# Nanobody mutations at a Thermofilum nucleotidyltransferase domain

A phenylalanine sits beside a glycine on a target loop, offering an aromatic ring next to accessible backbone. The target is a polymerase beta nucleotidyltransferase domain-containing protein from Thermofilum sp., and the binder is a nanobody.

Target sequence: MDREILKIIRNSILDVAERYNIEIDRIILFGSRARGDHREDSDWDILIIVRDFYGKRVLDDFWLDVKRKLVGEGIISEILVVDREKYERYRHLTGFVYYWAEKEGILVT

Starting nanobody: QVQLVESGGGLVQAGGSLRLSCAASGSISRIYSMGWYRQAPGKQRELVAAISRDGRTDYADSVKGRFTLSRDNAKNTVYLQMNSLKPEDTAVYYCNVDPHLDYWGQGTQVTVSS

Computed backbone of the complex, before any changes:
Amino acid sequence: MDREILKIIRNSILDVAERYNIEIDRIILFGSRARGDHREDSDWDILIIVRDFYGKRVLDDFWLDVKRKLVGEGIISEILVVDREKYERYRHLTGFVYYWAEKEGILVT
Amino acid sequence: QVQLVESGGGLVQAGGSLRLSCAASGSISRIYSMGWYRQAPGKQRELVAAISRDGRTDYADSVKGRFTLSRDNAKNTVYLQMNSLKPEDTAVYYCNVDPHLDYWGQGTQVTVSS
């Protein structure tokens, strides 16, 4: 696992979260890069669990700024943002990505 | 901006079939989860069926064996085949995609007469 890239991902997300006054609960890398079956050009699939629901507009703006910051670092990502209550509600259902992120993912923070 | 368009609802007699579709468009990343919910008058919205990007599904007990969920990743579309419809299936059906935030469509009415 590329520890330098994970550190950049973590620090980028935490920096944006501080600007938005958003408390991060967890950051989970999932998908092929977490499983280890990725290609060199595979996206970085990242689930960001925030502590509370800060409103859709705030979370959409947060999502966009995280994606922009990661692109600026040369990291092509697919970002999911979910509040902790929604994550906990659905994480046991195999039809939701939250289940597979928890089962196969790697905790970044 | 993400837009969701449900279609395929209508009036059908008990025992009949309907096929709902939900197309996602707009500024959307890869879709990780797609699902259908329904809301009958005076009731809370309930999960009907969900499908992960790997094709793994969950169904509410009340619809198992009668409803089948499928997806077309190339079109960002999910389909709900509803067979053996009952009057208690009457509701507004909403689709939901979960790529990065909770996105909902406007819904499509399904009415099952006895």
């Amino acid at each position: 696992m590329d520890r330098e890239i994970l550190k950049i991902i973590r620090n980028s997300i935490l920096d944006v979260a501080e600007r938005y006054n958003i408390e991060i609960d967890r950051i989970i890398l999932f998908g092929s890069r977490a499983r280890g079956d990725h290609r060199e050009d595979s996206d970085w699939d990242i689930l960001i669990i925030v502590r509370d629901f800060y409103g859709k507009r705030v979370l959409d703006d947060f999502w966009l700024d995280v994606k922009r910051k990661l692109v600026g670092e040369g990291i092509i990502s697919e970002i999911l943002v979910v509040d902790r209550e929604k994550y906990e509600r659905y994480r046991h259902l195999t039809g939701f990505v939250y289940y597979w992120a928890e089962k196969e993912g790697i905790l970044v923070t | 901006q993400v837009q969701l368009v449900e279609s395929g609802g209508g009036l059908v007699q008990a025992g009949g079939s309907l096929r709902l579709s939900c197309a996602a468009s707009g500024s959307i990343s890869r879709i990780y989860s797609m699902g259908w919910y329904r809301q009958a008058p005076g009731k809370q919205r309930e999960l009907v069926a969900a499908i992960s990007r790997d094709g793994r599904t969950d169904y509410a007990d009340s619809v198992k064996g009668r409803f089948t969920l499928s997806r077309d990743n190339a079109k960002n579309t999910v389909y709900l085949q509803m067979n053996s419809l009952k009057p208690e299936d009457t509701a507004v059906y909403y689709c939901n995609v979960d790529p990065h935030l909770d996105y909902w469509g406007q819904g499509t009415q399904v009415t099952v007469s006895s």

All structures and binding effects here are computed, not measured. Numbering is sequential along each chain. Each candidate mutates the incumbent, the best nanobody so far, and is compared with it.

## Candidate 1

What does Arg56 to Trp do in CDR2?

Prediction: Predicted affinity increases greatly, making this the incumbent. Arginine lies against the target's Trp100, while tryptophan covers Thr94 too, and the binder's Thr57 gains a backbone hydrogen bond to Thr94. The broad ring probably buries this patch better.

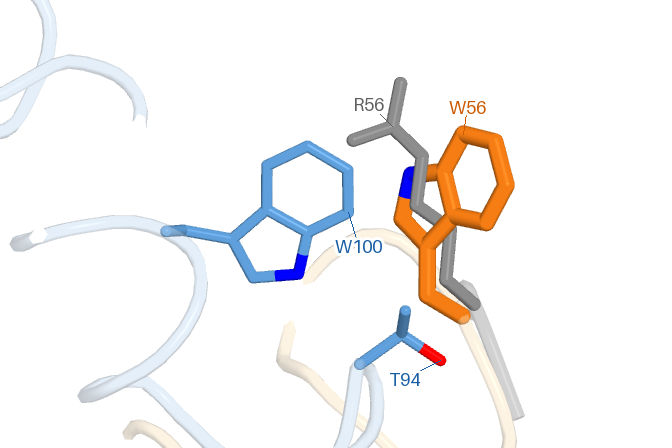
Arg56 to Trp beside Thr94 and Trp100, with the old side chain gray, the new one orange and target residues blue. Each close-up shows one of several predicted models, with close polar atoms joined by dashes; the description keeps to bonds found in a majority of the models.

## Candidate 2

How does Asp98 to Gln fare in CDR3?

Prediction: It is expected to hurt. Glutamine reaches the target's Phe96 and Val97 but loses aspartate's hydrogen bond to Tyr98. The binder's Ser52 also loses its backbone bond to target Gly95, so the new contacts apparently come at a price.

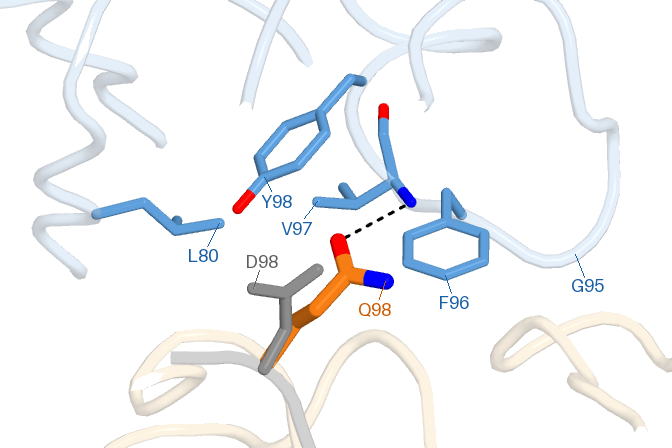
Asp98 to Gln near target Phe96, Val97 and Tyr98.

## Candidate 3

What follows from Ser52 to Thr in CDR2?

Prediction: Predicted affinity decreases sharply. Serine rests against the target's Gly95, bonding backbone to backbone. Threonine adds only a methyl group, yet the complex cannot be modelled reliably, leaving the cause unclear.

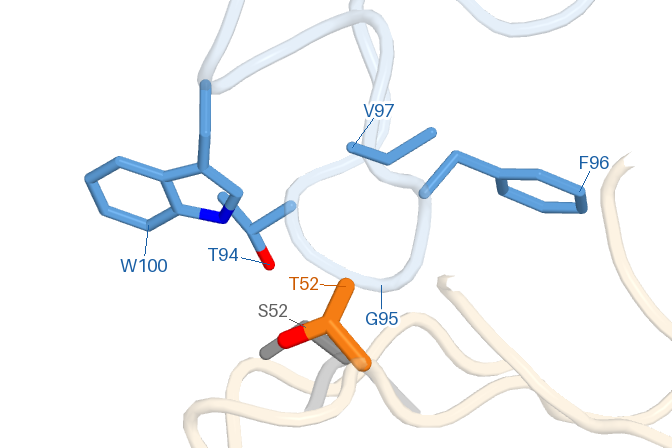
Ser52 to Thr, overlaid on the earlier pose near target Gly95 and Phe96.

## Candidate 4

What about Tyr32 to Phe in CDR1, with Ser52 to Asp and Thr57 to Gly in CDR2?

Prediction: The set is expected to hurt badly, and no dependable pose emerges. Phenylalanine lacks the hydroxyl that bonds to target Asp45, and the other mutations alter residues holding target Gly95 and Thr94. Their effects cannot be separated.

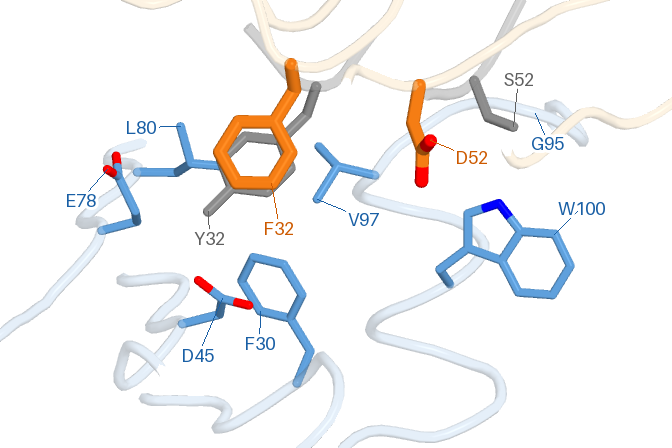
Tyr32 to Phe and Ser52 to Asp, with target Phe30, Asp45 and Gly95.

## Candidate 5

How does Arg30 to Asn in CDR1 affect binding?

Prediction: Predicted affinity decreases. Arginine forms salt bridges with the target's Asp43 and Asp45, whereas short, neutral asparagine merely touches Glu78. This acidic patch seems to favor a long, positive side chain.

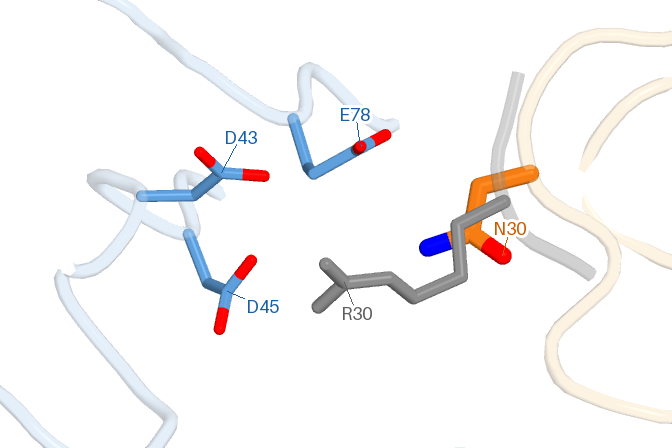
Arg30 to Asn beside target Asp43, Asp45 and Glu78.

## Candidate 6

What happens with Tyr32 to Ser in CDR1?

Prediction: This is expected to hurt. Tyrosine nestles against the target's Phe30, Leu80 and Val97 and hydrogen-bonds to Asp45; serine only grazes Leu80. The binder's Ile31 picks up Phe30 and Asp45 but apparently cannot replace the ring.

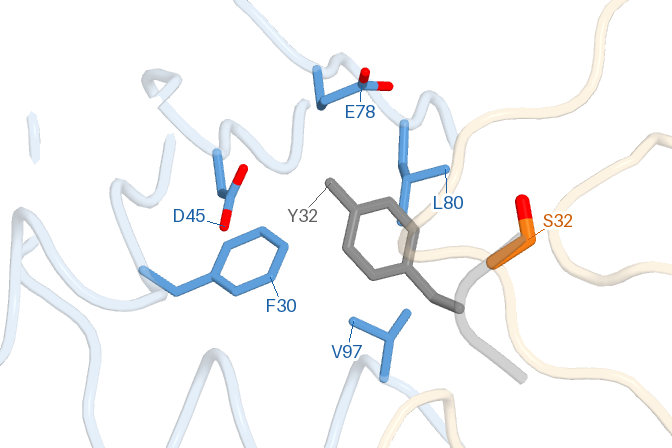
Tyr32 to Ser among target Phe30, Asp45, Leu80 and Val97.

## Candidate 7

What is the effect of Pro99 to Gln in CDR3?

Prediction: Predicted affinity increases, and this becomes the incumbent. Glutamine makes less contact with target Leu80 than proline does. However, the binder's Asp98 gains a salt bridge to target Lys86, and its His100 engages target Asp60 and Trp63. Removing proline's backbone constraint may let these neighbors settle better.

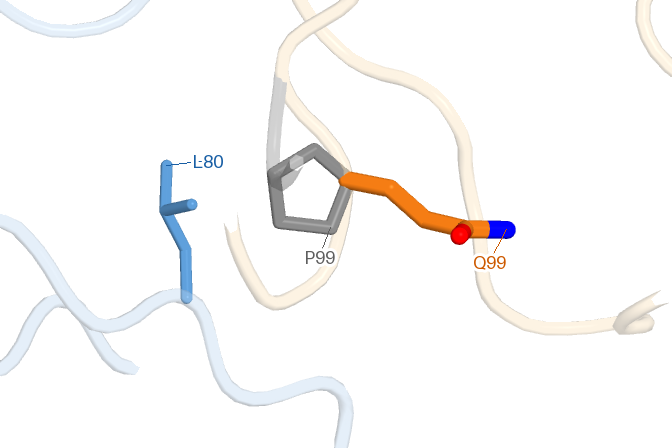
Pro99 to Gln next to target Leu80.

## Candidate 8

How do Arg30 to Trp and Tyr32 to His in CDR1 combine with Asp58 to Tyr in CDR2?

Prediction: Predicted affinity decreases steeply, with no trustworthy pose. The mutations remove the charge facing target Asp43 and Asp45, shrink the ring against Phe30, and replace the carboxylate bonded to Thr94 and Gly95. Any could contribute.

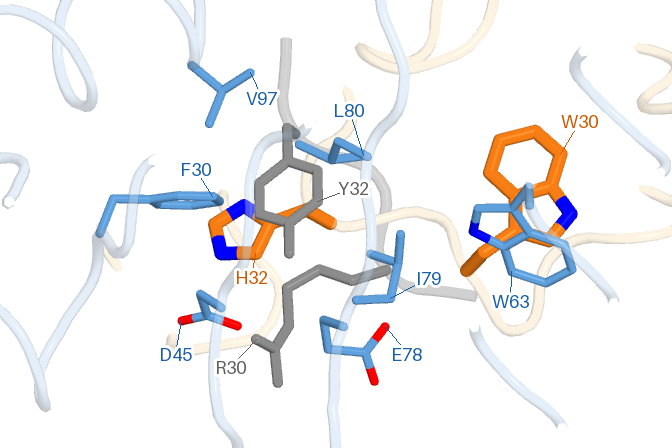
Tyr32 to His and Arg30 to Trp near target Phe30, Asp45 and Glu78.

## Candidate 9

What comes of Tyr32 to Thr (CDR1), Ala50 to Lys (CDR2) and His100 to Met (CDR3)?

Prediction: Together they are expected to hurt greatly. Threonine only brushes target Leu80, lysine brings a charge against Gly95 and Phe96, and methionine keeps Trp63 contact but loses the hydrogen bond to Asp60. The missing tyrosine is one plausible cause, given candidate 6.

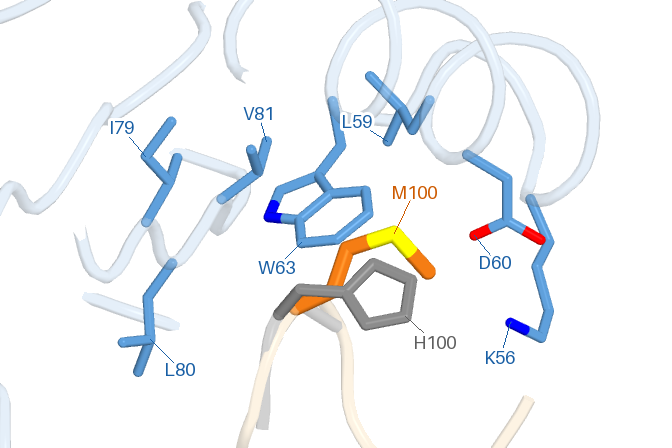
His100 to Met beside target Asp60, Trp63 and Val81.

## Candidate 10

What does Ser52 to Thr do in CDR2 now that Gln99 is present?

Prediction: Predicted affinity is essentially unchanged, and the incumbent stays. Threonine touches target Gly95 and Phe96, while the backbone bond to Gly95 passes to the binder's Ile51. The binder's Trp56 and Asp58 lose some hold on that loop. Candidate 3 therefore reflects no general intolerance of threonine.

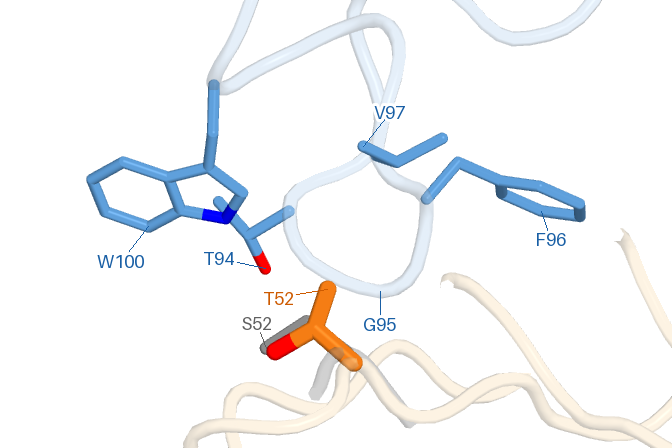
Ser52 to Thr near target Thr94, Gly95 and Phe96.

## Candidate 11

How do Trp56 to Arg and Asp58 to Val in CDR2 fare with Asp98 to Gln in CDR3?

Prediction: The combination is expected to hurt. The pose shifts, arginine finds no stable partner, valine loses the bonds to target Thr94 and Gly95, and glutamine gives up Lys86 and Tyr98. No single loss can take the blame.

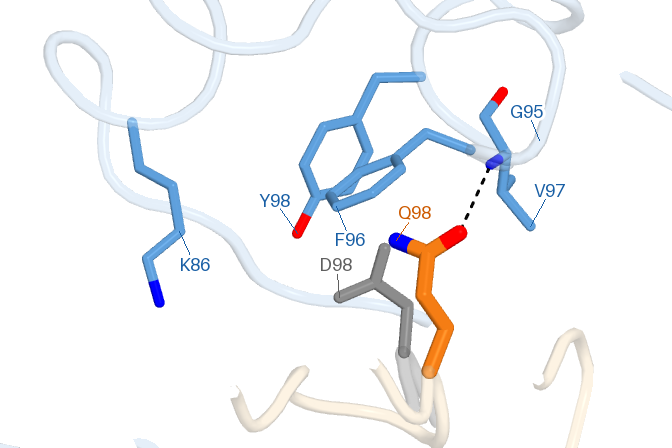
Asp98 to Gln with target Lys86, Phe96, Val97 and Tyr98.

## Candidate 12

What about Asn96 to Gln, Asp98 to Glu and His100 to Leu, all in CDR3?

Prediction: Predicted affinity decreases. Position 96 stays peripheral, and glutamate preserves the bonds to target Lys86 and Tyr98. Leucine cannot hydrogen-bond to Asp60, and the binder's Ser33 loses contact with target Phe96; either loss may matter.

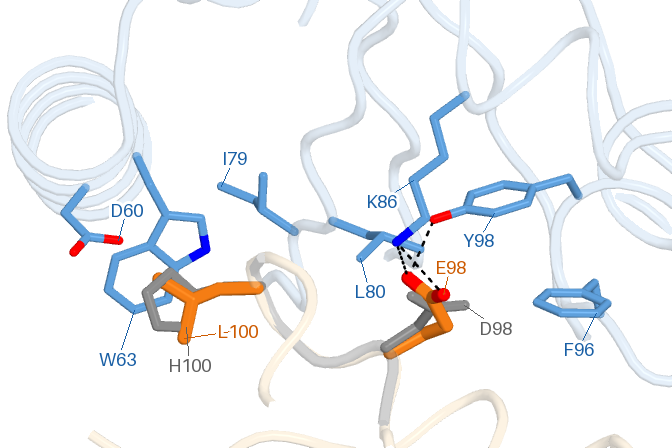
His100 to Leu and Asp98 to Glu, with target Asp60, Trp63, Lys86 and Tyr98.

## Candidate 13

What follows from Asp58 to Asn in CDR2?

Prediction: The expected effect is neutral, so aspartate stays. Asparagine loses the bonds to target Thr94 but still touches Leu93 and bonds to the Gly95 backbone. Shape and hydrogen bonding seem to matter more here than charge.

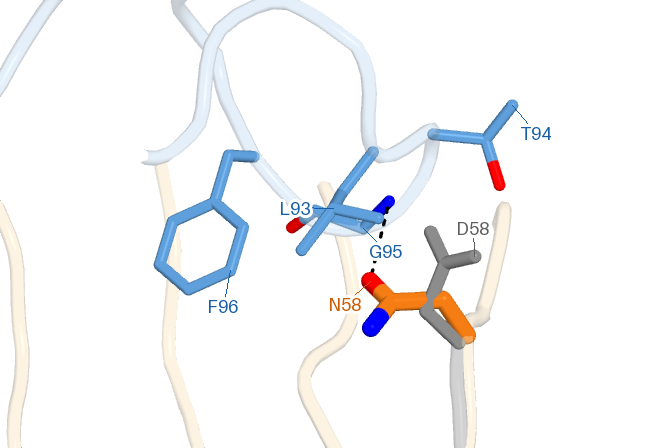
Asp58 to Asn against target Leu93, Thr94 and Gly95.

## Candidate 14

What does Trp56 to Arg do alone in CDR2?

Prediction: This reversal is expected to hurt. Both side chains touch target Thr94 and Trp100, so the partners alone do not explain it. As in candidate 1, a rigid aromatic face probably fits better than a flexible, charged chain.

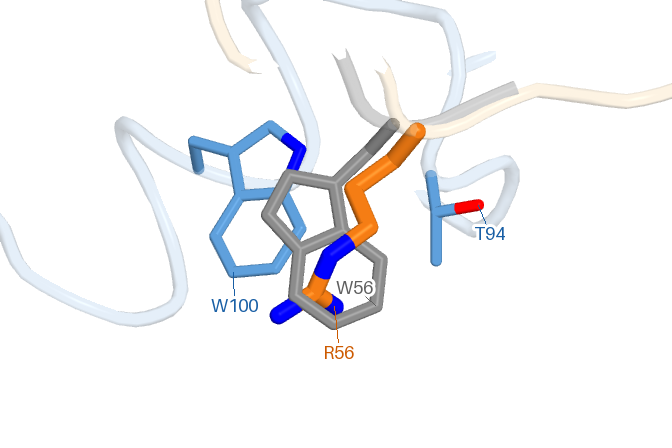
Trp56 to Arg beside target Thr94 and Trp100.

## Candidate 15

How does Asp98 to Gly fare in CDR3?

Prediction: Predicted affinity decreases greatly, and the binder's placement becomes uncertain. Glycine has no side chain to pair with target Lys86 or bond to Tyr98, and it may also loosen CDR3.

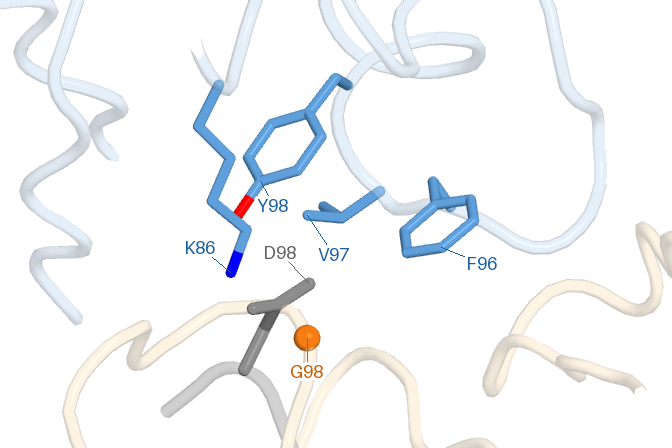
Asp98 to Gly, overlaid on the earlier pose near target Lys86 and Tyr98.

## Candidate 16

What happens with Ser33 to Thr in CDR1?

Prediction: Predicted affinity holds about level, and serine is retained. Both residues touch target Phe96 and bond to the Val97 backbone, suggesting that either small hydroxyl side chain serves.

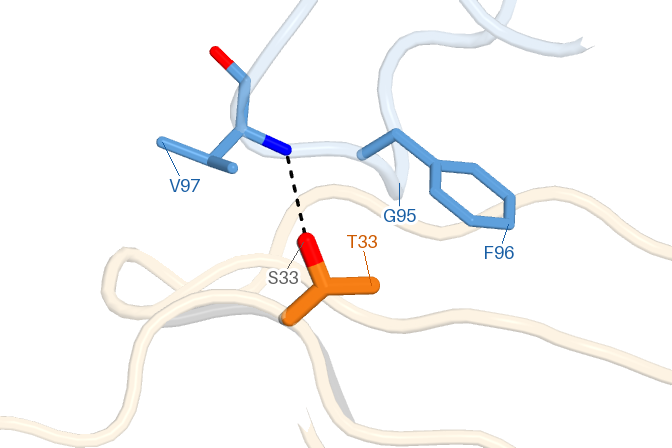
Ser33 to Thr beside target Phe96 and Val97.

## Candidate 17

What is the effect of Asp58 to Gly in CDR2?

Prediction: It is expected to hurt severely. Glycine scarcely reaches target Gly95, losing the Leu93 contact and the hydrogen bonds to the loop. Since asparagine is tolerated, the missing polar side chain is a likelier cause than the missing charge.

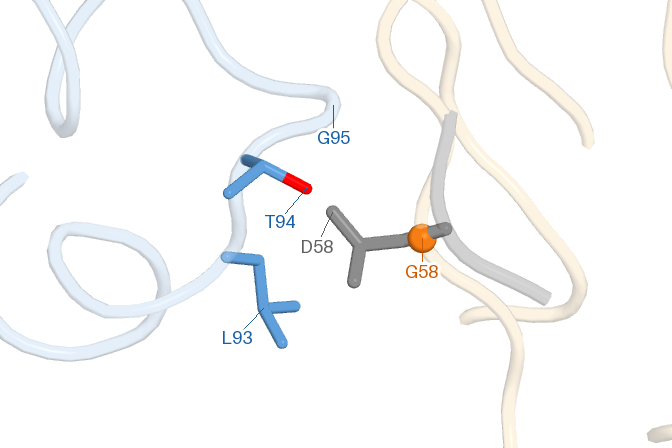
Asp58 to Gly near target Leu93, Thr94 and Gly95.

## Candidate 18

How do Ser29 to Glu and Arg30 to Lys in CDR1 combine with Asp102 to Glu in CDR3?

Prediction: The set is expected to help and becomes the incumbent. Where serine makes only glancing contact, Glu29 lies against target Trp63 and pairs with Lys67, despite the like charge of nearby Glu78. Lys30 keeps the salt bridge to target Asp45 but not Asp43, and Glu102 retains contacts with Lys56 and Lys86. The Lys67 pairing may explain the gain, though no candidate isolates it.

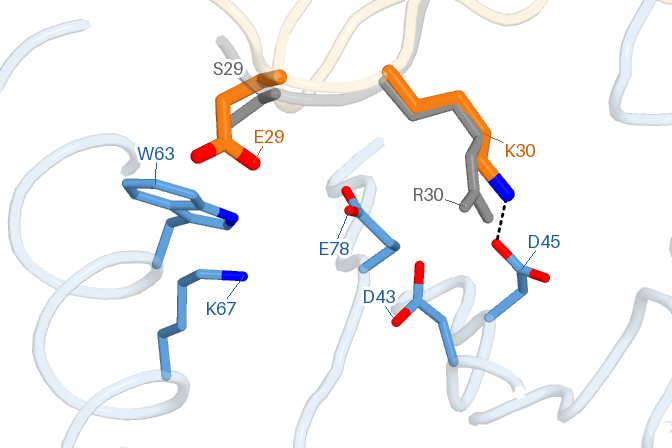
Arg30 to Lys and Ser29 to Glu, with target Asp43, Asp45, Trp63, Lys67 and Glu78.

## The final design

Candidate 18 is the best overall, with a confidently modelled interface and predicted affinity far above the start. It carries Ser29 to Glu, Arg30 to Lys, Arg56 to Trp, Pro99 to Gln and Asp102 to Glu.

Final nanobody: QVQLVESGGGLVQAGGSLRLSCAASGSIEKIYSMGWYRQAPGKQRELVAAISRDGWTDYADSVKGRFTLSRDNAKNTVYLQMNSLKPEDTAVYYCNVDQHLEYWGQGTQVTVSS

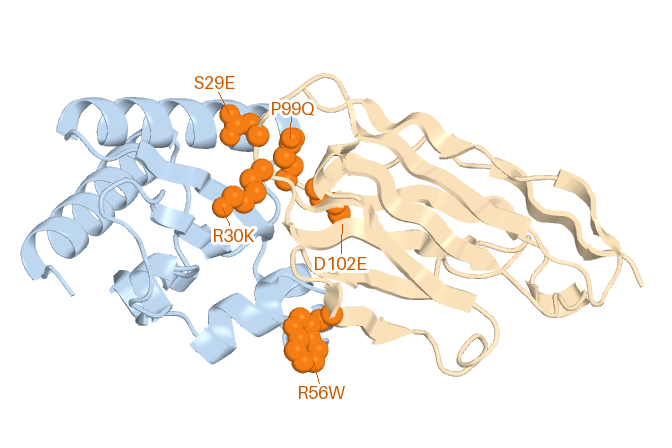
The final complex, with the target pale blue, the binder pale orange and side chains that differ from the start as orange spheres.

## What this target wants

Around the target's Leu93 to Phe96 loop, the predictions favor a close fit with hydrogen bonds to the backbone. That means tryptophan at binder position 56 against target Thr94 and Trp100, aspartate or asparagine at 58, and serine or threonine at 33. Serine is the safer choice at 52.

In CDR1, they favor Tyr32 against target Phe30, Leu80 and Val97, and a positive residue at 30 facing Asp45. Glu29 opposite target Lys67 is supported only in combination. In CDR3, they favor Asp98 and an acidic residue at 102 facing target Lys86, with glutamine over proline at 99. His100 probably suits target Asp60 and Trp63, though it is never varied alone.

The predictions argue against glycine at binder positions 58 or 98, glutamine at 98, arginine at 56, a small residue at 32, and a short neutral one at 30.